The target is a bacterial protein of the GIY-YIG nuclease family, and the binder is a nanobody, a single antibody domain that grips its partner mainly through three loops, CDR1, CDR2 and CDR3. Every structure here is a computed model of the two proteins together, and every binding outcome is a prediction drawn from such models, not a measurement. Residues are numbered sequentially along each chain shown.

Target sequence: MSSWFLYLVRTERGALYTGVSTDVQRRLEQHDSGRGAKSLRGAGALRLAFCAEVGERARALSLEARVKRLGKAQKERLVAAQPPPDGLNELLEELSGHRGAASRSADEESS
Starting nanobody: EVQLVESGGGVVQPGGSLRLSCVASRISSFLLMMAWYRQTPGNQRDWLATIQNGGNTYYADSVKGRFTVSRDNAKNTVYLQMNSLRPEDTALYYCRDETSSYWGQGTLVTVSS

In the starting model, all three loops touch the target. From CDR1, Phe30 makes a backbone hydrogen bond to the target's Gln25, while Leu32 and Met33 rest on a largely greasy strand, Leu48 to Cys51. From CDR2, the side chain of Gln52 hydrogen-bonds to the backbone of Ala49, and Tyr58 covers Val79, Ala80 and Gln82, with the framework's Trp47 also against Gln82. From CDR3, Arg96 forms a salt bridge with Glu53, Ser101 hydrogen-bonds to the same glutamate, and Thr99 sits against Val24 and Cys51.

Each variant below is built on the best design so far, the incumbent.

### Asn56 to Glu

Asn56 is in CDR2, near the target's Arg47 but making only slight contact with it. The replacement swaps a neutral side chain for a negatively charged one.

Asn56 to Glu is expected to improve binding, so this variant becomes the incumbent. In the model, Glu56 forms a salt bridge with Arg47. Gln52 loses its contacts with Ala49, including the hydrogen bond, but the new pairing of opposite charges probably more than makes up for that.

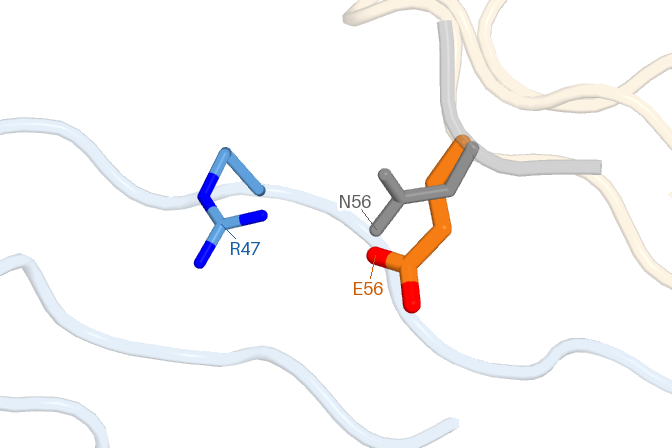
Asn56 to Glu in the binder, with the old side chain in gray, the new one in orange and the target's Arg47 in blue. In every panel, a dashed line is a polar contact in that particular model; some don't hold up in repeat predictions, and the text doesn't count them.

### Ser100 to Gly

Ser100 is in CDR3, at the edge of the target's Phe5 and Glu53, and touches both only lightly. Glycine removes its side chain altogether.

The affinity of the Ser100 to Gly variant, set against the incumbent, is predicted to come out behind, and the incumbent stays. Gly100 keeps a faint contact with Phe5. The larger changes are next door: Arg96 loses its salt bridge with Glu53, and Thr99 loses Val24, though Leu32 gains Leu48. Glycine is the most flexible residue, so a looser CDR3 may be the cause.

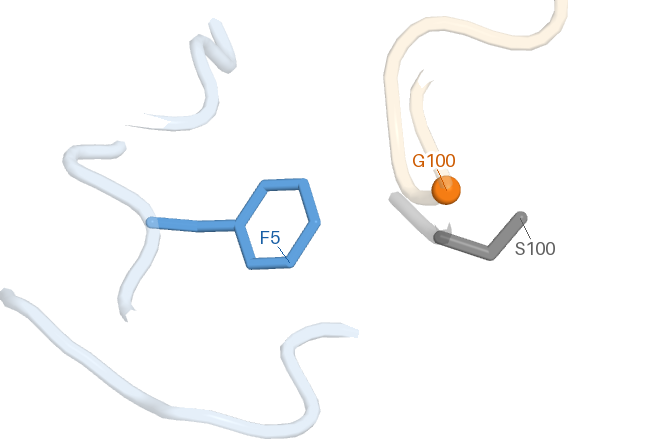
Ser100 to Gly in the binder, beside the target's Phe5.

### Arg96 to Asn

Arg96, also in CDR3, holds the salt bridge with the target's Glu53. Asparagine is polar but shorter, and carries no charge.

The Arg96 to Asn variant is predicted to be a much weaker binder than the incumbent, which is kept. The model doesn't settle on a reliable placement for the variant, so there are no new contacts to interpret. The loss of a positive charge facing Glu53 is a likely contributor.

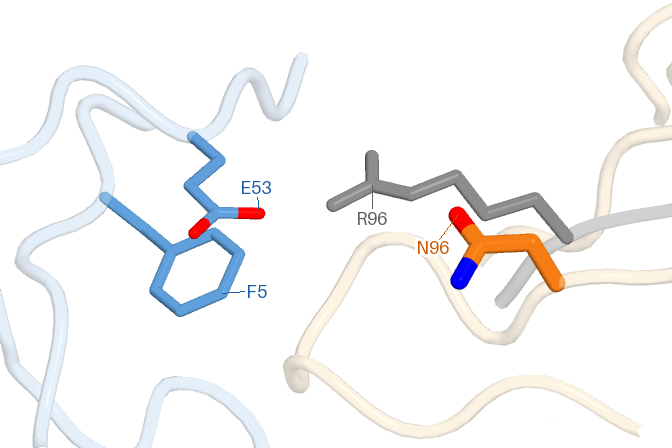
Arg96 to Asn in the binder, near the target's Phe5 and Glu53.

### Gln52 to Asn, with Asp97 to Asn

Two replacements arrive together. In the incumbent, CDR2's Gln52 only grazes the target's Arg47 and Leu48, and CDR3's Asp97 only grazes Gln25. The first replacement shortens a side chain while keeping its amide; the second removes a negative charge.

The pair is expected to improve binding, and the double variant becomes the incumbent. Asn52 now hydrogen-bonds to the backbone of Leu48, and its neighbor Asn53 does the same to the backbone of Leu46. Leu32 gains contact with Leu28 and Leu48. Asn97 has no lasting contact with the target. The new contacts make a shorter amide at position 52 look helpful, but the two replacements aren't tested apart.

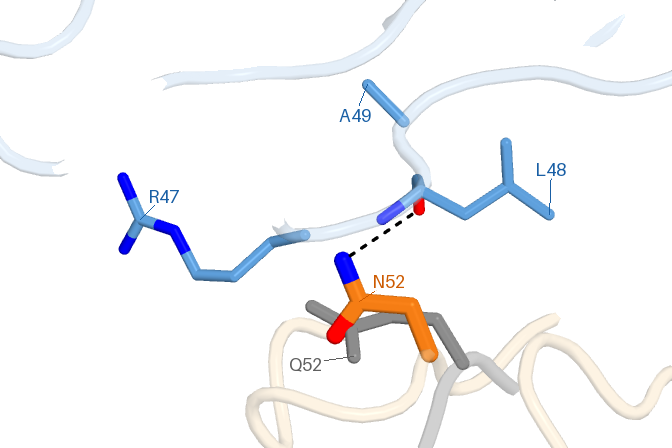
Gln52 to Asn in the binder, facing the target's Arg47, Leu48 and Ala49.

### Gly54 to Asp

Gly54 lies in CDR2 between the asparagine at 53 and the glutamate at 56, lightly touching the target's Arg47. Aspartate adds a second acid close to Glu56.

The affinity of the Gly54 to Asp variant, set against the incumbent, is predicted to come out behind, so the incumbent stands. Asp54 does form its own salt bridge with Arg47. But Asn53 loses its hydrogen bond to the backbone of Leu46, and Glu56 loses a salt bridge with Arg10. One more charge pair seems not to repay what the rest of the loop gives up.

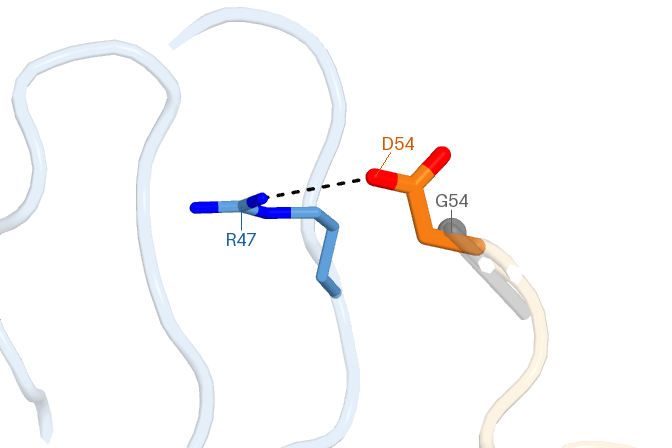
Gly54 to Asp in the binder, next to the target's Arg47.

### Ser29 to Leu, with Asn53 to Glu

Ser29, in CDR1, brushes the target's Gln25. Asn53, in CDR2, uses its side chain to hydrogen-bond to the backbone of Leu46 and Leu48. This variant makes the first residue greasy and the second acidic.

This variant is predicted to be a much weaker binder than the incumbent, which carries on unchanged. Neither new side chain holds a steady contact with the target. Leu32 also loses Leu28, and Glu56 loses Arg10. The missing backbone hydrogen bonds at position 53 are a plausible cause, but with two replacements made at once, the blame can't be assigned.

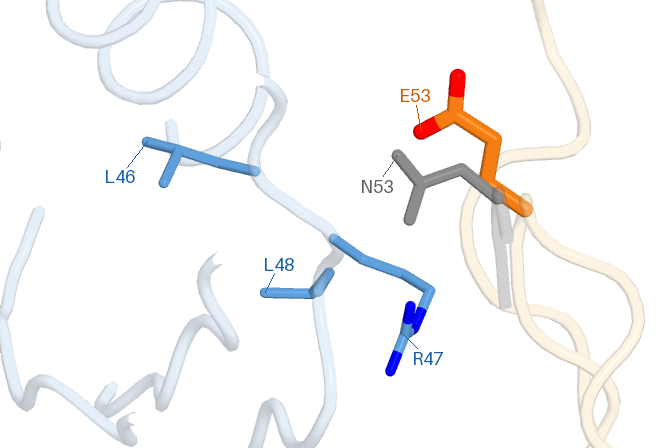
Asn53 to Glu in the binder, near the target's Leu46, Arg47 and Leu48.

### Ser101 to Phe

Ser101, in CDR3, hydrogen-bonds to the target's Glu53. Phenylalanine gives up that small polar group for a large aromatic ring.

Ser101 to Phe is expected to leave binding about as it is, so the incumbent is retained. The ring lies against Phe5 and Glu53, and Ser29 gains contact with Gln25. In exchange, the hydrogen bond disappears, as do Arg96's salt bridge with Glu53 and Thr99's contact with Cys51. Added greasy contact with Phe5 may roughly offset the lost polar ones.

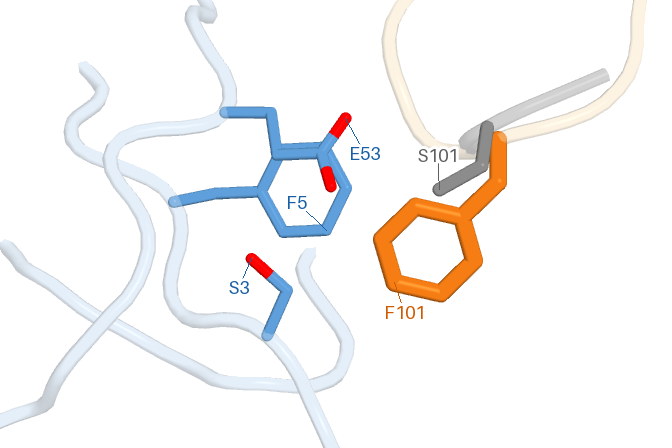
Ser101 to Phe in the binder, with the target's Ser3, Phe5 and Glu53.

### Thr99 to Ile

Thr99, in CDR3, nestles against the target's Val24 and Cys51. Isoleucine is a little larger and lacks the hydroxyl group.

The affinity of the Thr99 to Ile variant, set against the incumbent, is predicted to come out about even, and the incumbent stays. Ile99 touches the same two residues. Elsewhere Ser28 gains a hydrogen bond to Gln25, while Leu32 loses Leu48 and Arg96 loses its salt bridge with Glu53. Both side chains can sit against a greasy patch, which fits the small effect.

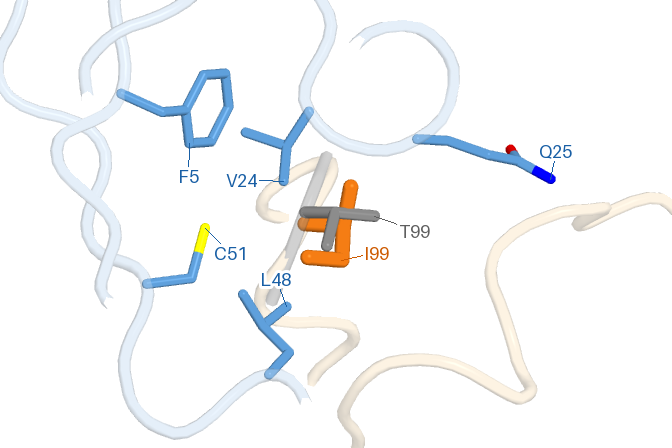
Thr99 to Ile in the binder, around the target's Phe5, Val24, Gln25, Leu48 and Cys51.

### Tyr58 to Leu

Tyr58 is at the far end of CDR2, where its ring covers the target's Val79 and Gln82. Leucine is greasy too, but smaller, with neither ring nor hydroxyl.

The Tyr58 to Leu variant is predicted to be a much weaker binder than the incumbent, which remains in place. Leu58 keeps no steady contact, and the whole nanobody settles in a shifted pose. CDR1 picks up new contacts with Gln25 and the target's Glu29, but Leu32 loses Leu48, and Met33 loses Ala49 and Phe50. The broad tyrosine ring may help to anchor this side of the interface.

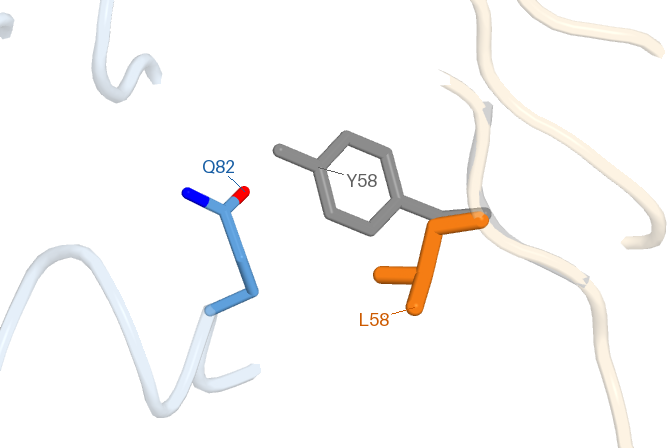
Tyr58 to Leu near the target's Gln82, with the old binder laid onto the new pose.

### Glu56 to Leu

This variant returns to position 56, where the incumbent's Glu56 pairs with both Arg10 and Arg47 of the target. Leucine is of moderate size, but has no charge.

Glu56 to Leu is expected to weaken binding, so Glu56 is kept. Leu56 makes no steady contact, and Asn53's new contact with Arg47 doesn't appear to compensate. The likely reason is simple: a greasy side chain can't form salt bridges with two arginines.

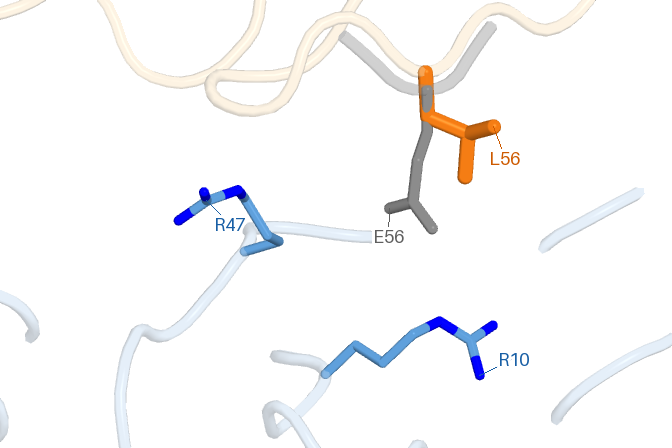
Glu56 to Leu in the binder, facing the target's Arg10 and Arg47.

### Asn53 to Ser, with Ser101 to Gly

Both residues make hydrogen bonds in the incumbent: Asn53 to the backbone of Leu46 and Leu48, and Ser101 to Glu53. The replacements shorten the first side chain and delete the second.

The affinity of this double variant, set against the incumbent, is predicted to come out behind, and the incumbent is carried forward. Ser53 finds no steady contact, and Gly101 only skims Phe5 and Glu53. Met33 gains Cys51, while Glu56 loses Arg10. Serine may be too short to do asparagine's job, but the shares of the two replacements can't be separated.

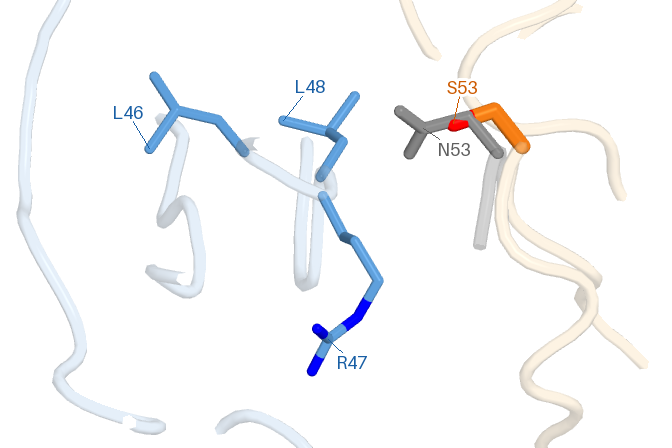
Asn53 to Ser in the binder, near the target's Leu46, Arg47 and Leu48.

### Leu32 to Met, with Asn52 to Gln

Leu32, in CDR1, touches the target's Gln25, Leu28 and Leu48. Asn52, in CDR2, hydrogen-bonds to the backbone of Leu48. This variant puts a more flexible greasy chain at 32 and restores the longer amide at 52.

The double variant is predicted to be a weaker binder than the incumbent, which holds its place. Met32 keeps Gln25 and Leu28 but not Leu48. Gln52 lies against Arg47 instead of bonding to the strand's backbone, Asn53 loses its own backbone hydrogen bonds, and Glu56 loses Arg47. This agrees with asparagine suiting position 52 better than glutamine, though the change at 32 may contribute.

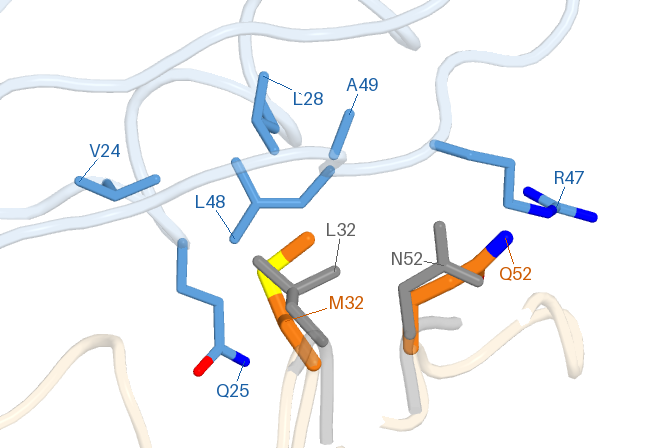
Leu32 to Met and Asn52 to Gln in the binder, with the target's Val24, Gln25, Leu28, Arg47, Leu48 and Ala49.

### Met33 to Ile, with Thr50 to Tyr

Met33, in CDR1, covers the target's Leu48, Ala49 and Phe50. Thr50, in CDR2, lightly meets Gln82. One replacement brings in a branched greasy side chain, the other a large aromatic one.

The pair is expected to weaken binding, so neither replacement is adopted. Tyr50 does gain contacts with Ala49 and Gln82 and a hydrogen bond to the backbone of Leu48. But Ile33 reaches only Leu48, and Leu32 loses all three of its target contacts. The bulk of Tyr50 may be crowding CDR1, although Ile33 could be at fault too.

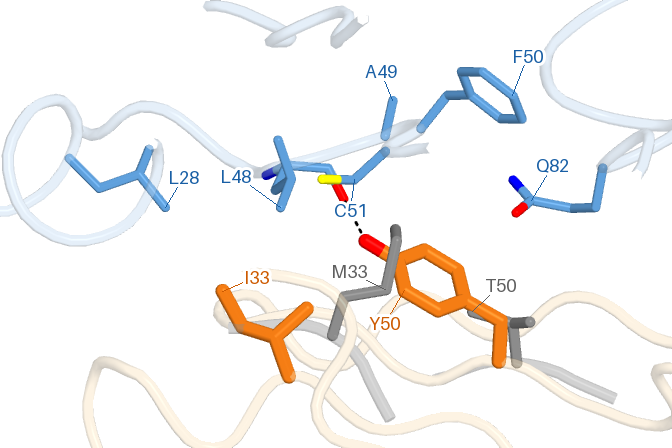
Met33 to Ile and Thr50 to Tyr in the binder, with the target's Leu28, Leu48, Ala49, Phe50, Cys51 and Gln82.

### Ser100 to Asp

Back in CDR3, Ser100 still makes only light contact with the target's Phe5 and Glu53. Aspartate adds a negative charge.

The affinity of the Ser100 to Asp variant, set against the incumbent, is predicted to come out about even, and the incumbent is unchanged. Asp100 touches the same two residues just as lightly. A side chain with so little contact probably has little influence, even when its charge changes.

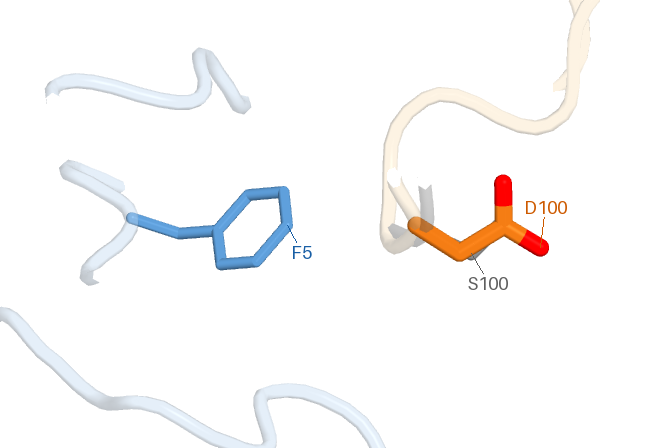
Ser100 to Asp in the binder, beside the target's Phe5.

### Met33 to Tyr

Met33 is still set against the target's Leu48, Ala49 and Phe50. Tyrosine brings a ring and a hydroxyl to this greasy position.

The Met33 to Tyr variant is predicted to be a weaker binder than the incumbent, so methionine stays for now. The contacts alone wouldn't suggest it: Tyr33 keeps all three neighbors, adds Cys51, and gains hydrogen bonds to Gln82 and to the backbone of Ala49 and Phe50. The one listed loss is Glu56's salt bridge with Arg10, which hardly seems a full explanation.

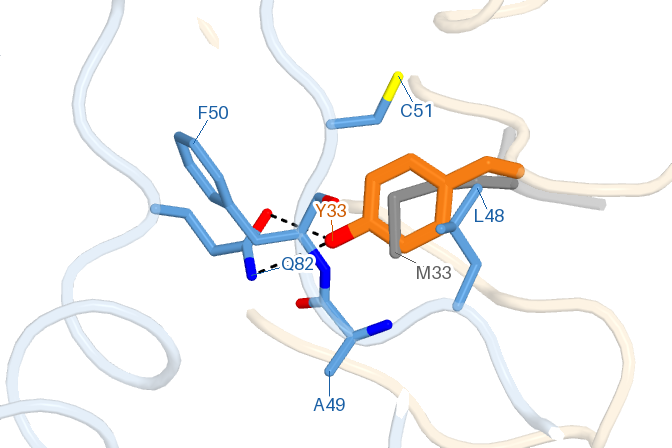
Met33 to Tyr in the binder, against the target's Leu48, Ala49, Phe50, Cys51 and Gln82.

### Met33 to Leu

The same methionine, with the same three neighbors, is now replaced by leucine, which is also greasy but more compact and less flexible.

Met33 to Leu is expected to improve binding, and Leu33 enters the incumbent. It keeps Leu48, Ala49 and Phe50 and adds Cys51. A compact greasy side chain appears to match this greasy stretch of strand well.

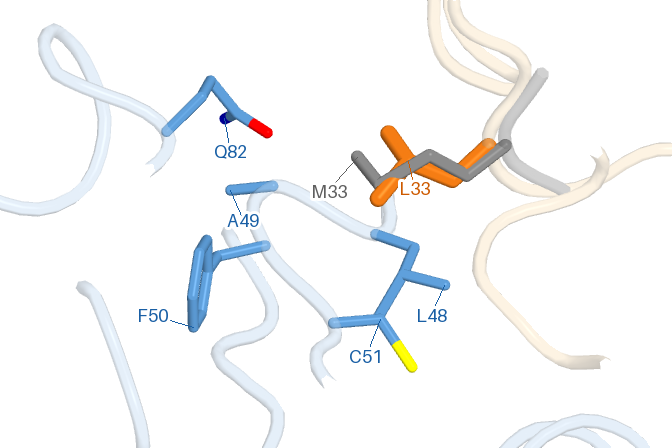
Met33 to Leu in the binder, against the target's Leu48, Ala49, Phe50, Cys51 and Gln82.

### Asn52 to Tyr, with Thr99 to Val

Asn52 lies against the target's Leu48 and hydrogen-bonds to its backbone. Thr99 touches Val24 and Cys51. The replacements put a large aromatic side chain at 52 and a small greasy one at 99.

The affinity of this double variant, set against the incumbent, is predicted to come out far behind, and the incumbent stays. Tyr52 gains many contacts, among them hydrogen bonds to Gln82 and the backbone of Ala49, and Val99 keeps both of its neighbors. However, Leu33 loses Ala49 and Phe50, and Trp47 loses Ala81. Tyr52 may be displacing its neighbors through sheer size.

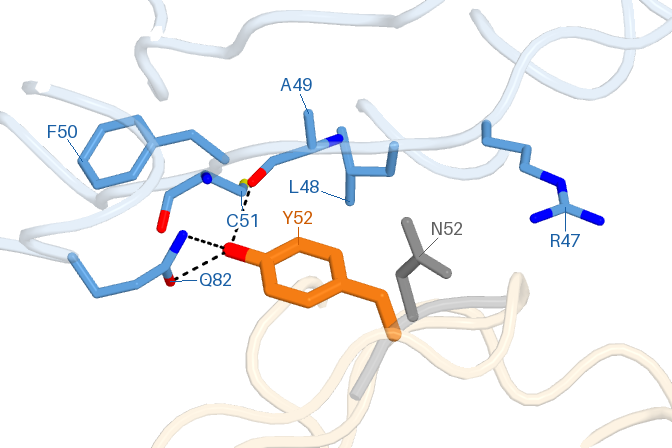
Asn52 to Tyr in the binder, with the target's Arg47, Leu48, Ala49, Phe50, Cys51 and Gln82.

### Asn52 to Phe

Here position 52 changes alone, from the asparagine bonded to Leu48's backbone to an aromatic ring with no hydrogen-bonding group.

The Asn52 to Phe variant is predicted to be a much weaker binder than the incumbent. The model gives no dependable placement, so its contacts can't explain the result. Phenylalanine is bulky and can't replace asparagine's hydrogen bond, and either could matter.

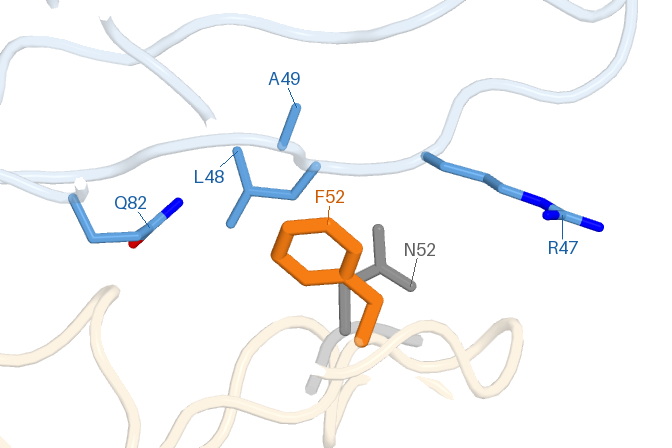
Asn52 to Phe in the binder, near the target's Arg47, Leu48, Ala49 and Gln82.

### What this target wants from a binder

The best design overall is the incumbent that carries Asn56 to Glu, Gln52 to Asn, Asp97 to Asn and Met33 to Leu. It is predicted to bind far better than the starting nanobody.

Final nanobody: EVQLVESGGGVVQPGGSLRLSCVASRISSFLLLMAWYRQTPGNQRDWLATINNGGETYYADSVKGRFTVSRDNAKNTVYLQMNSLRPEDTALYYCRNETSSYWGQGTLVTVSS

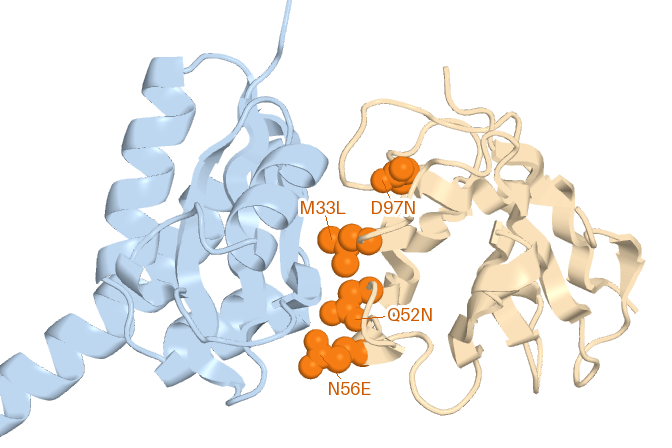
The whole final complex, with the target in pale blue, the binder in pale orange and the side chains that differ from the start as orange spheres.

The predictions favor a binder that matches a greasy strand edged with charge. Against Leu48 to Cys51, position 33 wants a compact greasy side chain: leucine is favored over methionine, and tyrosine falls behind despite its extra contacts. Leu32 supports it from Gln25, Leu28 and Leu48.

In CDR2, position 52 wants a short amide that can reach the backbone of Leu48. Large aromatic residues there are best avoided, as phenylalanine shows on its own. Asn53 appears to do similar work, though both of its replacements were tested alongside another change. Position 56 wants a negative charge for Arg10 and Arg47, yet a further acid at 54 is not favored. Position 58 wants its tyrosine, which covers Val79 and Gln82.

In CDR3, the predictions favor keeping Arg96 opposite Glu53, although two variants that lose this salt bridge in the model still come out about even. Position 99 tolerates threonine or isoleucine, and 101 accepts serine or phenylalanine. Position 100 accepts serine or aspartate, but not glycine.

The broader lesson is that a new contact is worth having only if its neighbors keep theirs. Several variants gain contacts at the replaced position and are still predicted to bind less well.